User: Which surface does this 71-residue minibinder cover on its target, a CoA-binding domain-containing protein from Bacillota?

Target: MKSKKMLDLQKWAVVGATQKKDKFGYKMFKSLLDNGNIVYPVTPKYDEIDGIKAYKSIKDIPDRIDVVGFIVNPEAGLKLIQDVIDLGIQNIWMQPGTRDPRIIDIAMDNDINIVFSCVMVELDNMDKGFL

Starting binder: DRAVERFTEVLRRYLPTPREARRVAYFILAEREYYTTDAQRLKIMGKYISSKEAQQELLKVYREEFPHANQ

Co-folded model of the target and the binder:
């Protein structure tokens, strides 16, 4: 699946979201919100981010999720991919630094669509007309 | 992911199955942001595909898909 098609999917969980505005976990969350996506931030550290309820796990989200955005280290990502499978979620977006052959093997074995990109870069390129 | 598709099409000529070709394409591209020189890229490609011809074809595709990767 191409990155543009995945960005058109409405409901995102951003795993690794944070209140710290200088961190990529916040920037990814904010960029998706500003793009018009419905975004569920997932973090063990906060009950909310910018007034939006945060969840400790994608299992706790009371909604269907179209895309799980990975912005956690690969060890946490190995646990996350199991939750993705258990919930029947078909799409993952892997930010830089989150990609690991073990996660990729698991996702491929379960026919999960994978995009390797940066939401902030993709959306910036769309604003400049490069995409 | 256009780069994954192009890498897979190259690798299908060198690997026994389309699934293995796609798997190797993902593995090479998953680490691309950690490599800033062509020598590093060829070293990583060599981990997953031994054919020097395949490595050179992949490097050509890489340069076309990521023309500013050394910047």
């Amino acid at each position: 699946m191409k990155s543009k098609k995945m960005l058109d999917l409405q409901k995102w969980a951003v795993v690794g979201a944070t209140q710290k505005k200088d961190k990529f976990g916040y920037k990814m969350f904010k960029s998706l919100l500003d793009n018009g996506n419905i975004v569920y931030p997932v973090t063990p550290k906060y009950d909310e981010i910018d007034g939006i309820k945060a969840y400790k796990s994608i299992k706790d989200i009371p909604d269907r999720i179209d895309v799980v955005g990975f912005i956690v280290n690969p060890e946490a990502g190995l646990k996350l991919i199991q939750d993705v499978i258990d919930l029947g979620i078909q799409n993952i977006w892997m930010q830089p630094g989150t990609r690991d052959p073990r996660i990729i093997d698991i996702a491929m074995d379960n026919d999960i669509n994978i995009v390797f990109s940066c939401v902030m870069v993709e959306l910036d390129n769309m604003d400049k007309g490069f995409l | 992911d256009r780069a994954v598709e192009r890498f897979t099409e190259v690798l299908r000529r060198y690997l026994p199955t389309p699934r293995e070709a796609r798997r190797v394409a993902y593995f090479i591209l998953a680490e691309r942001e950690y490599y800033t020189t062509d020598a590093q890229r060829l070293k990583i490609m060599g981990k997953y595909i031994s054919s020097k011809e395949a490595q050179q074809e992949l490097l050509k595709v890489y340069r076309e898909e990521f023309p500013h990767a050394n910047q």

Expert: It covers a hydrophobic patch formed by the target's helical Pro101, Ile104 and Met108 and its strand residues Ile114 and Phe116. Target charges border the patch: Asp105 and Asp109 on the helix, and Arg99 in a loop. The binder meets this surface mainly with helix 2. All structures here, and all verdicts on whether binding rises, falls or holds, are computed rather than measured.

User: With the starting binder as the working design, what do p.Arg19Gln and p.Leu29Phe in helix 2 do?

Expert: Their predicted effect is negative. Binder Arg19 forms a salt bridge with target Asp109, while Leu29 only grazes target Phe116. The variant cannot be placed reliably on the target. Losing the charge may matter, but so may the bulkier ring.

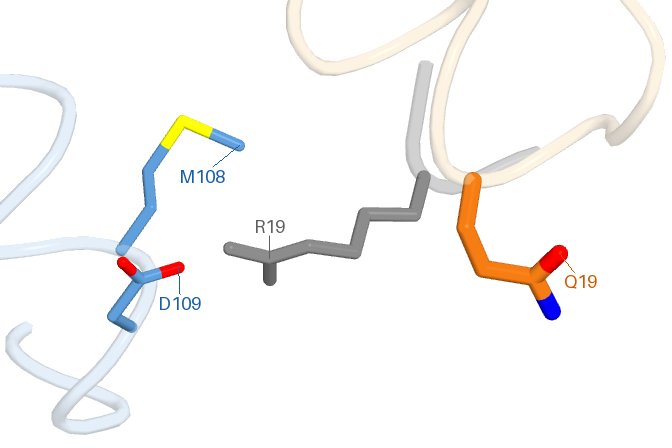
The binder's p.Arg19Gln is shown with the old side chain gray, the new one orange, and target Met108 and Asp109 blue. These views use one predicted model apiece and draw its polar contacts as dashes; the text goes by what most predictions agree on, which may be fewer bonds.

User: What about p.Arg22Tyr, on the same helix?

Expert: It underperforms in silico. Binder Arg22 rests against target Met108. A rigid ring may fit there less easily than a flexible chain, though the modelled complex is too uncertain to show this.

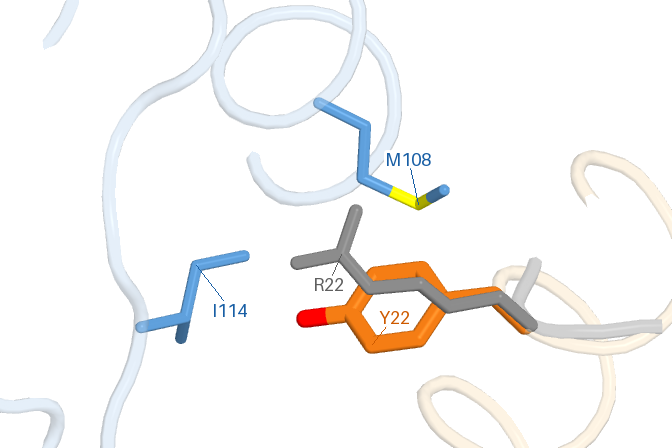
The p.Arg22Tyr variant is overlaid on the working design's pose, beside target Met108 and Ile114.

User: And p.Ala30Gln with p.Arg32Asp, further along?

Expert: The pair gives a predicted loss. Binder Ala30 touches target Phe116, and Arg32 sits near the like charge of target Arg99. Aspartate should ease that repulsion, so the larger glutamine may be the problem, but no dependable pose emerges to check this.

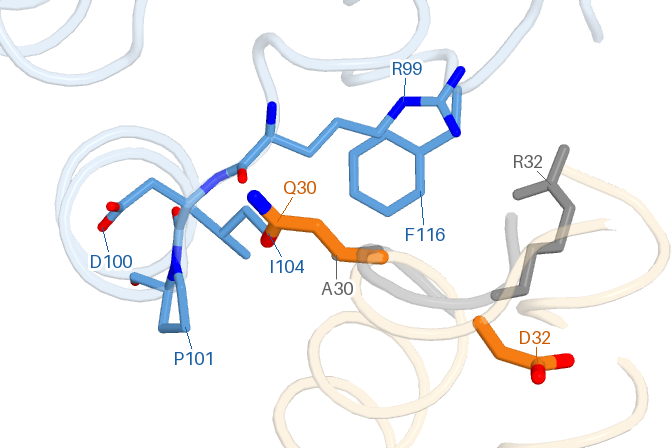
Binder replacements p.Ala30Gln and p.Arg32Asp are superimposed on the earlier pose, with target residues including Arg99 and Phe116.

User: How do p.Ala39Arg in helix 3 and p.Glu57Met in helix 4 fare?

Expert: This variant is predicted to bind worse. Neither original residue keeps in contact with the target, and the variant's placement is uncertain, so contacts do not explain the result.

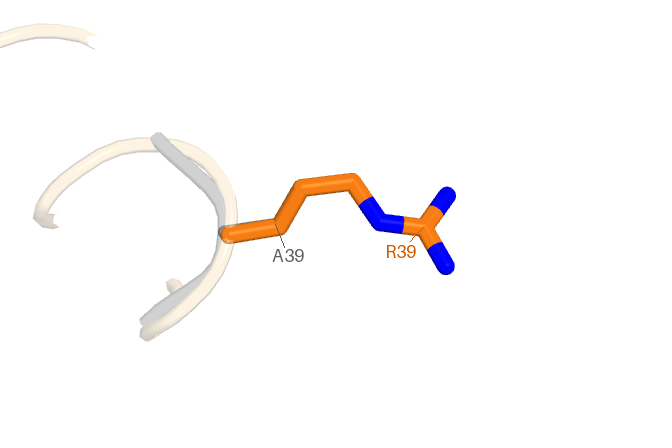
The binder's p.Ala39Arg is laid onto the earlier pose, with no target residue near enough to draw.

User: What of p.Thr36Ser in a loop and p.Lys52Arg in helix 4?

Expert: Predicted binding is about the same. Both replacements are conservative and affect residues without a steady target partner. The variant has no well-defined pose, and the starting binder remains the working design.

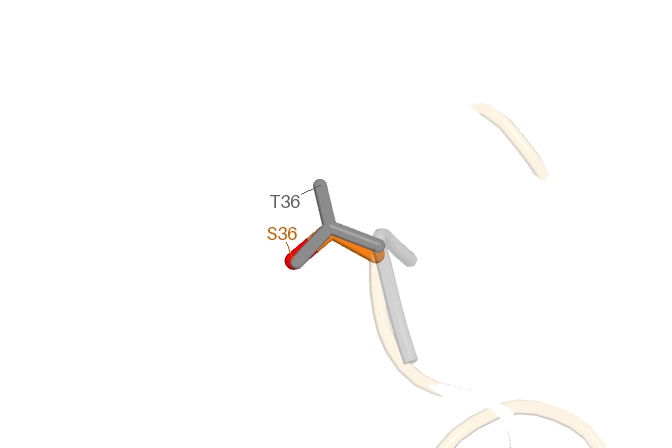
The binder's p.Thr36Ser appears with no target residue in drawing range.

User: What happens with p.Arg23Asn and p.Phe27Arg in helix 2?

Expert: Together they underperform in silico. Binder Arg23 pairs with target Asp105 and leans on Met108, while Phe27 covers target Pro101, Ile104 and Asp105. Asparagine lacks arginine's reach and charge, a plausible cost, but the new contacts are unresolved and either replacement could be responsible.

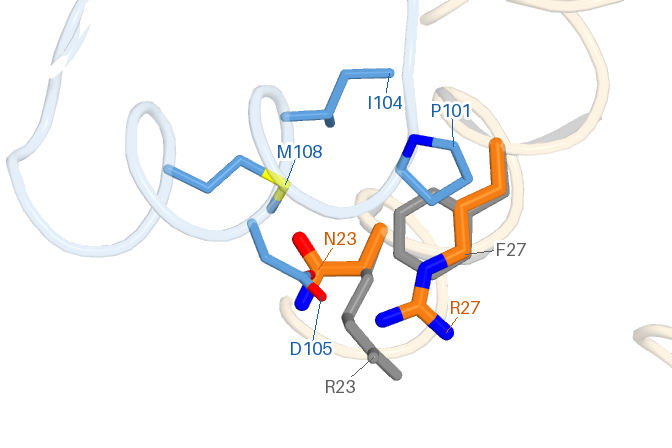
Binder replacements p.Phe27Arg and p.Arg23Asn are overlaid on the earlier pose, facing target Pro101, Ile104, Asp105 and Met108.

User: And p.Phe27Lys alone?

Expert: It brings a large predicted gain and is carried into the working design. Binder Lys27 still lies against target Pro101, Ile104 and Asp105, and adds a salt bridge to Asp105. Lysine probably suits this boundary because its hydrocarbon stretch covers the patch while its amine reaches the acid. Arginine might do likewise, but its variant also lacks Arg23, which clouds the comparison.

Elsewhere, binder Arg23 takes over from Arg19 in pairing with target Asp109. Binder Leu29 settles against target Phe116 and Ala30 against target Arg99, while Tyr26 leaves target Met108.

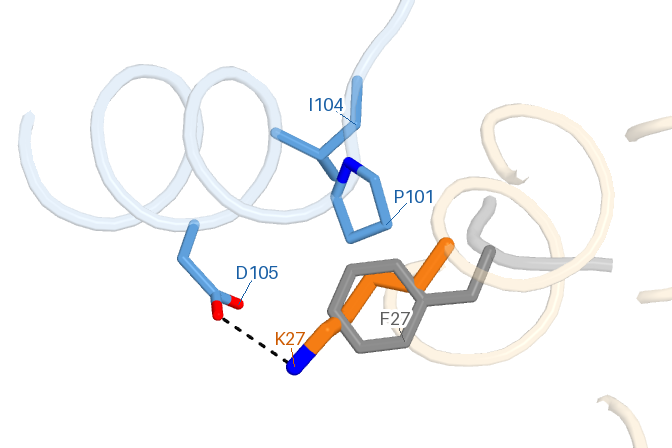
The binder's p.Phe27Lys is shown with target Pro101, Ile104 and Asp105.

User: From there, what do p.Tyr26Leu in helix 2 and p.Lys60Ala in helix 4 do?

Expert: The predicted effect is neutral, and neither is kept. Binder Leu26 preserves tyrosine's packing against target Ile104, Ile114 and Phe116 but loses its hydrogen bond to the Ile114 backbone. Binder Arg22 now bonds to that backbone, perhaps compensating. Position 60 has no lasting target contact either way.

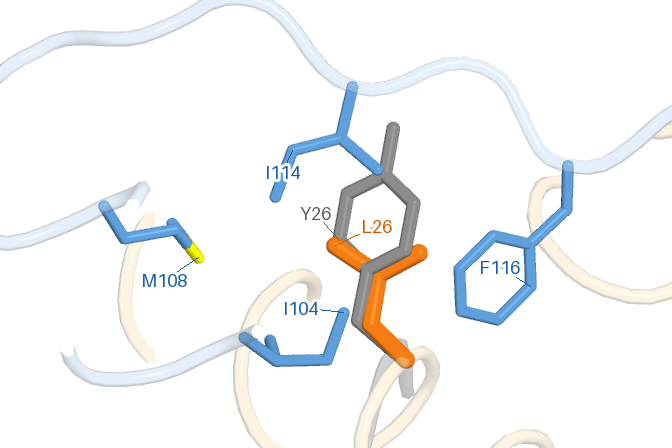
The binder's p.Tyr26Leu is shown among target Ile104, Met108, Ile114 and Phe116.

User: How about p.Val4Trp in helix 1 with p.Ala30Trp?

Expert: The variant is predicted to bind far worse. Binder Val4 merely brushes target Phe116, but Ala30 nestles against target Arg99, Asp100, Pro101 and Phe116. Tryptophan probably overfills that space, although there is no trustworthy pose and Trp4 may contribute.

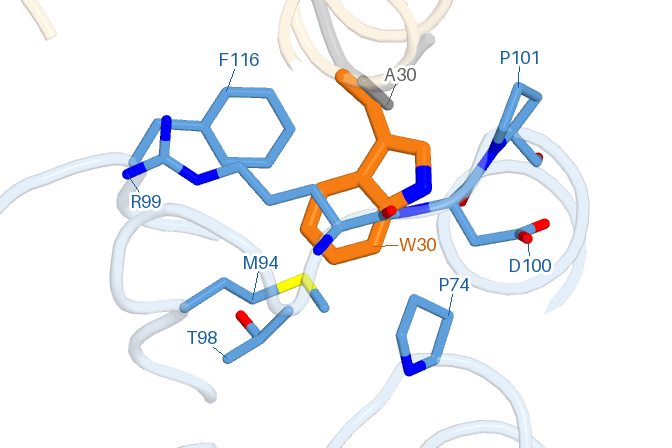
The binder's p.Ala30Trp is superimposed on the earlier pose, amid target residues including Arg99, Asp100, Pro101 and Phe116.

User: And p.Ala30Lys with p.Arg32Lys?

Expert: The predicted effect is strongly negative. Binder Arg32 has no steady partner in this working design, and lysine preserves its charge. Suspicion therefore falls on Lys30, which would put a long, positive chain where alanine meets target Arg99. That remains an inference, since the complex is not reliably modelled.

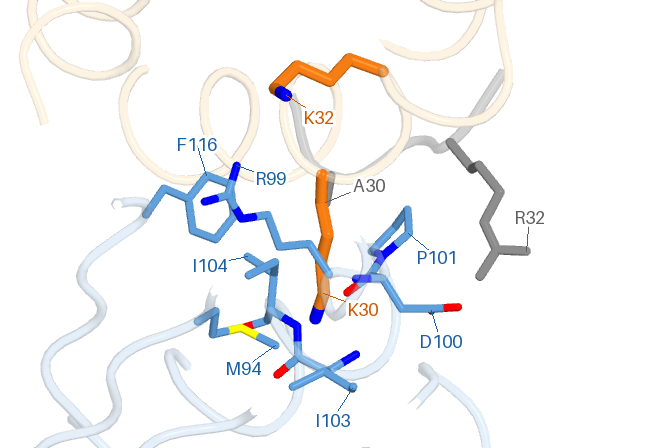
Binder replacements p.Ala30Lys and p.Arg32Lys are laid onto the earlier pose, near target residues including Arg99, Pro101 and Phe116.

User: What comes of p.Glu5Asp in helix 1 with p.Arg32Leu?

Expert: This variant outperforms the working design in silico, and both replacements are carried forward. Binder Asp5 forms a salt bridge with target Lys2, whereas the longer glutamate has no stable partner. Position 32 makes no steady contact before or after, though removing a positive charge may help in the neighbourhood of target Arg99. Neither replacement can take sole credit.

Binder Tyr34 also gains a hydrogen bond to the backbone of target Arg99. Meanwhile, binder Ala30 loses touch with target Pro101, and Asp1 approaches the like charge of target Glu122.

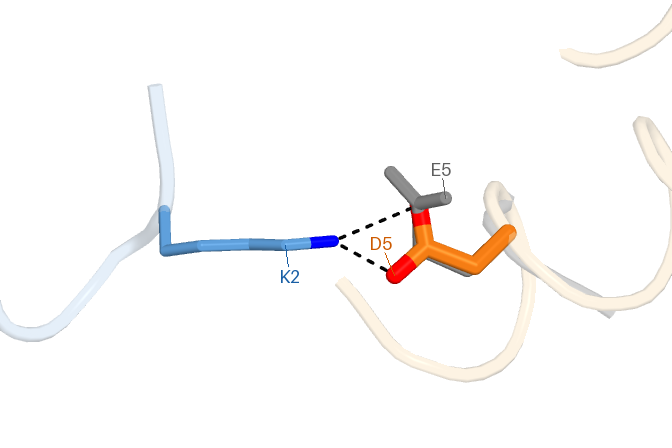
The binder's p.Glu5Asp is shown beside target Lys2.

User: What do p.Tyr14Phe in helix 1 and p.Arg22Leu do on that background?

Expert: They leave predicted binding about level and are not adopted. Binder position 14 engages no target residue steadily with either ring. Arg22 has no regular partner in this design, and Leu22 adds contact with target Met108 without evident benefit.

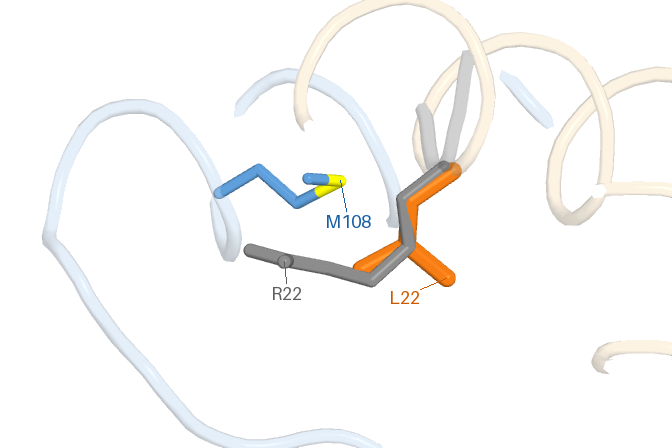
The binder's p.Arg22Leu is shown next to target Met108.

User: And p.Tyr14Phe paired with p.Lys60Ala?

Expert: There is no appreciable predicted change, so the working design stands. Neither position holds a target contact before or after, which suggests that the interface needs neither the hydroxyl nor the charge.

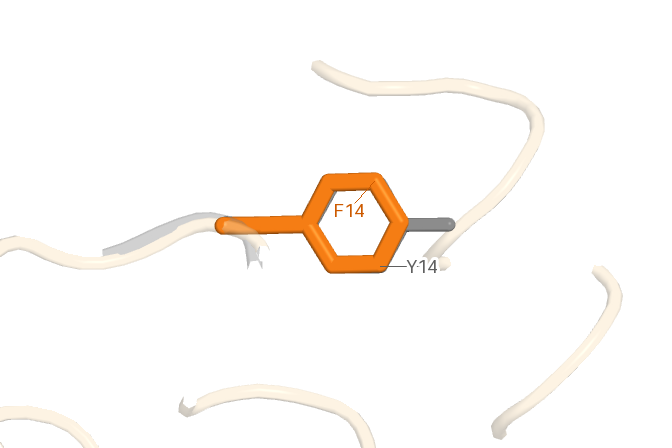
The binder's p.Tyr14Phe appears with no target residue close enough to include.

User: What about p.Arg22Leu by itself?

Expert: It roughly matches the working design in silico and is not kept. Binder Leu22 again meets target Met108, and Tyr34 picks up contact with target Gly97. Extra packing thus need not mean a predicted gain. Leucine is tolerated where tyrosine underperforms, possibly because of shape, though their backgrounds differ.

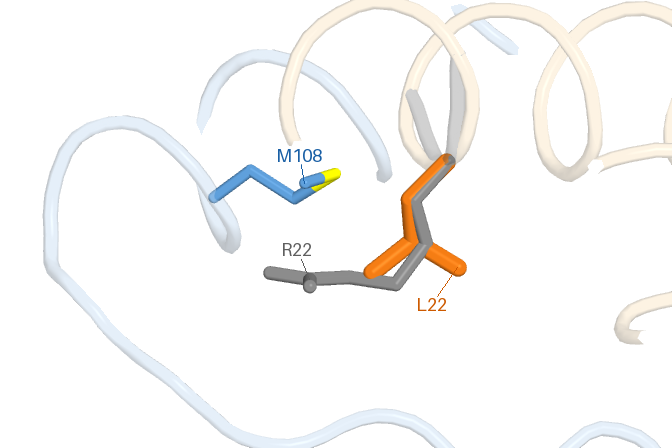
Target Met108 is drawn alongside the binder's p.Arg22Leu.

User: How do p.Arg23Glu and p.Glu33Asp, both in helix 2, compare?

Expert: They cause a large predicted loss. Binder Arg23 bridges target Asp105 and Asp109 and lies against Met108. Binder Glu33 packs and pairs with target Arg99 and hydrogen-bonds to the Gly97 backbone. The variant has no convincing placement, but Glu23 would presumably repel the acids, and the shorter Asp33 may not reach its partners.

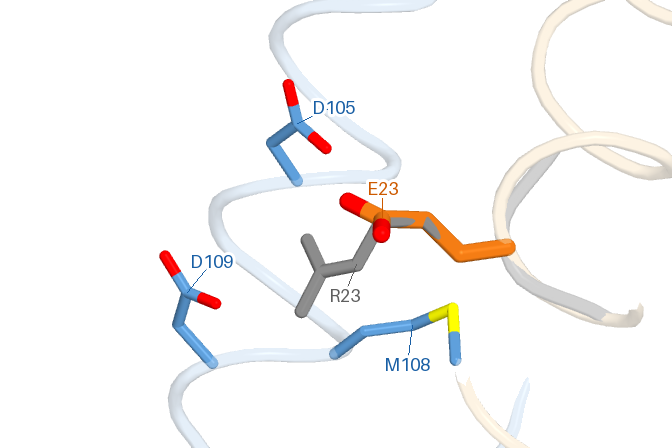
The binder's p.Arg23Glu is overlaid on the earlier pose, with target Asp105, Met108 and Asp109.

User: What does p.Lys60Ala do alone?

Expert: Predicted binding holds about steady, and the working design is unchanged. Neither lysine nor alanine maintains a target contact, consistent with both paired variants containing this replacement.

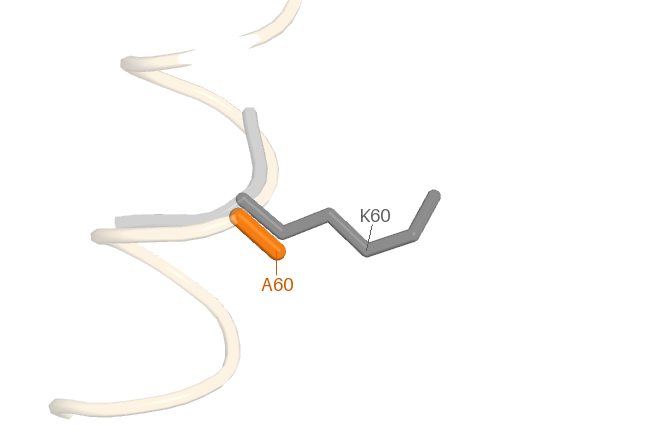
The binder's p.Lys60Ala is shown with no target residue near enough to appear.

User: And p.Arg19Glu with p.Arg23His?

Expert: The predicted effect is negative. In the working design, binder Arg19 pairs with target Asp111, touches Met108 and hydrogen-bonds to its backbone. Glu19 keeps none of this. Binder His23 retains contact with target Met108 but offers only a hydrogen bond to Asp105 in place of the salt bridges to Asp105 and Asp109. New packing, of binder Tyr26 on target Met108 and Tyr34 on target Gly97, apparently cannot make up for these losses.

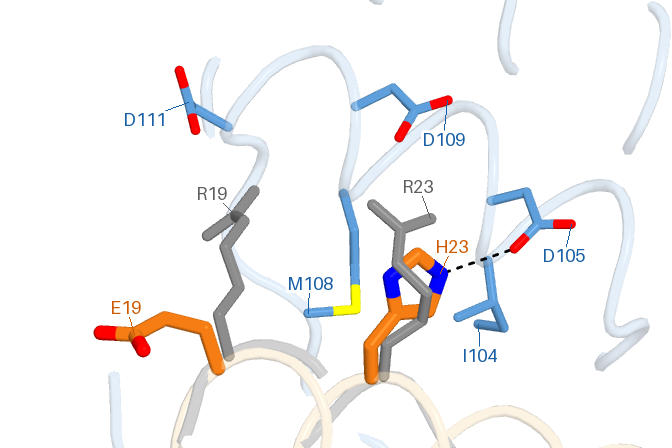
Binder replacements p.Arg23His and p.Arg19Glu are shown with target Ile104, Asp105, Met108, Asp109 and Asp111.

User: What about p.Arg23Asp with p.Glu33Gln?

Expert: This variant underperforms by a wide margin in silico. Binder Asp23 would face the target acids that arginine pairs with, and neutral Gln33 cannot keep glutamate's salt bridge to target Arg99. Both are plausible costs, but the binding geometry is uncertain and their shares are unknown.

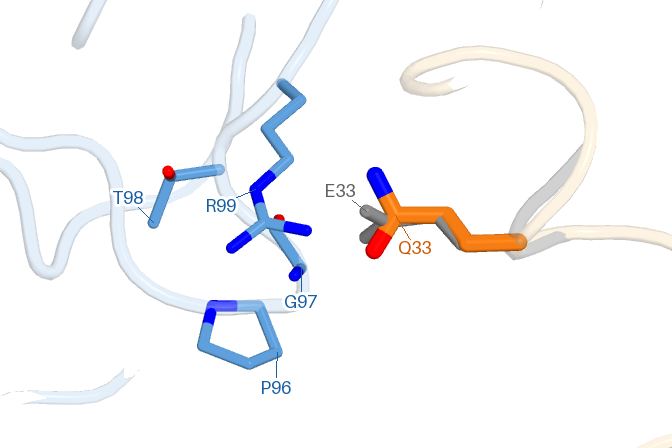
The binder's p.Glu33Gln is superimposed on the earlier pose, beside target Pro96, Gly97, Thr98 and Arg99.

User: Which design ranks highest overall?

Expert: The one carrying p.Glu5Asp, p.Phe27Lys and p.Arg32Leu. It is predicted to bind far better than the starting binder, and its interface is modelled with confidence.

Its sequence: DRAVDRFTEVLRRYLPTPREARRVAYKILAELEYYTTDAQRLKIMGKYISSKEAQQELLKVYREEFPHANQ

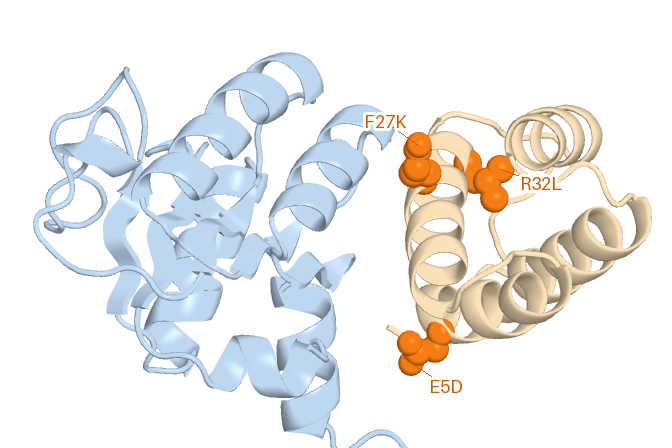
The whole final complex shows the target in pale blue and the binder in pale orange, with side chains that differ from the start as orange spheres.

User: What does this target want from a binder?

Expert: The predictions favor a helix that covers the hydrophobic patch and complements the charges around it. The clearest evidence is for lysine at binder position 27, which combines packing with a salt bridge to target Asp105. Paired replacements also support arginines at binder positions 19 and 23, facing target Asp105, Asp109 and Asp111. Binder Glu33 suits target Arg99, though it is only ever replaced together with Arg23.

Over the patch, the models favor hydrophobic side chains: tyrosine or apparently leucine at binder position 26, Leu29 against target Phe116, and a small alanine at 30. Binder Asp5, reaching target Lys2, is favored jointly with Leu32.

The predictions argue against larger residues at binder position 30, tyrosine at 22, and removing or reversing the positive charges at 19 and 23. The replacements at binder positions 14, 36, 52 and 60, which lack steady target contacts, make little predicted difference.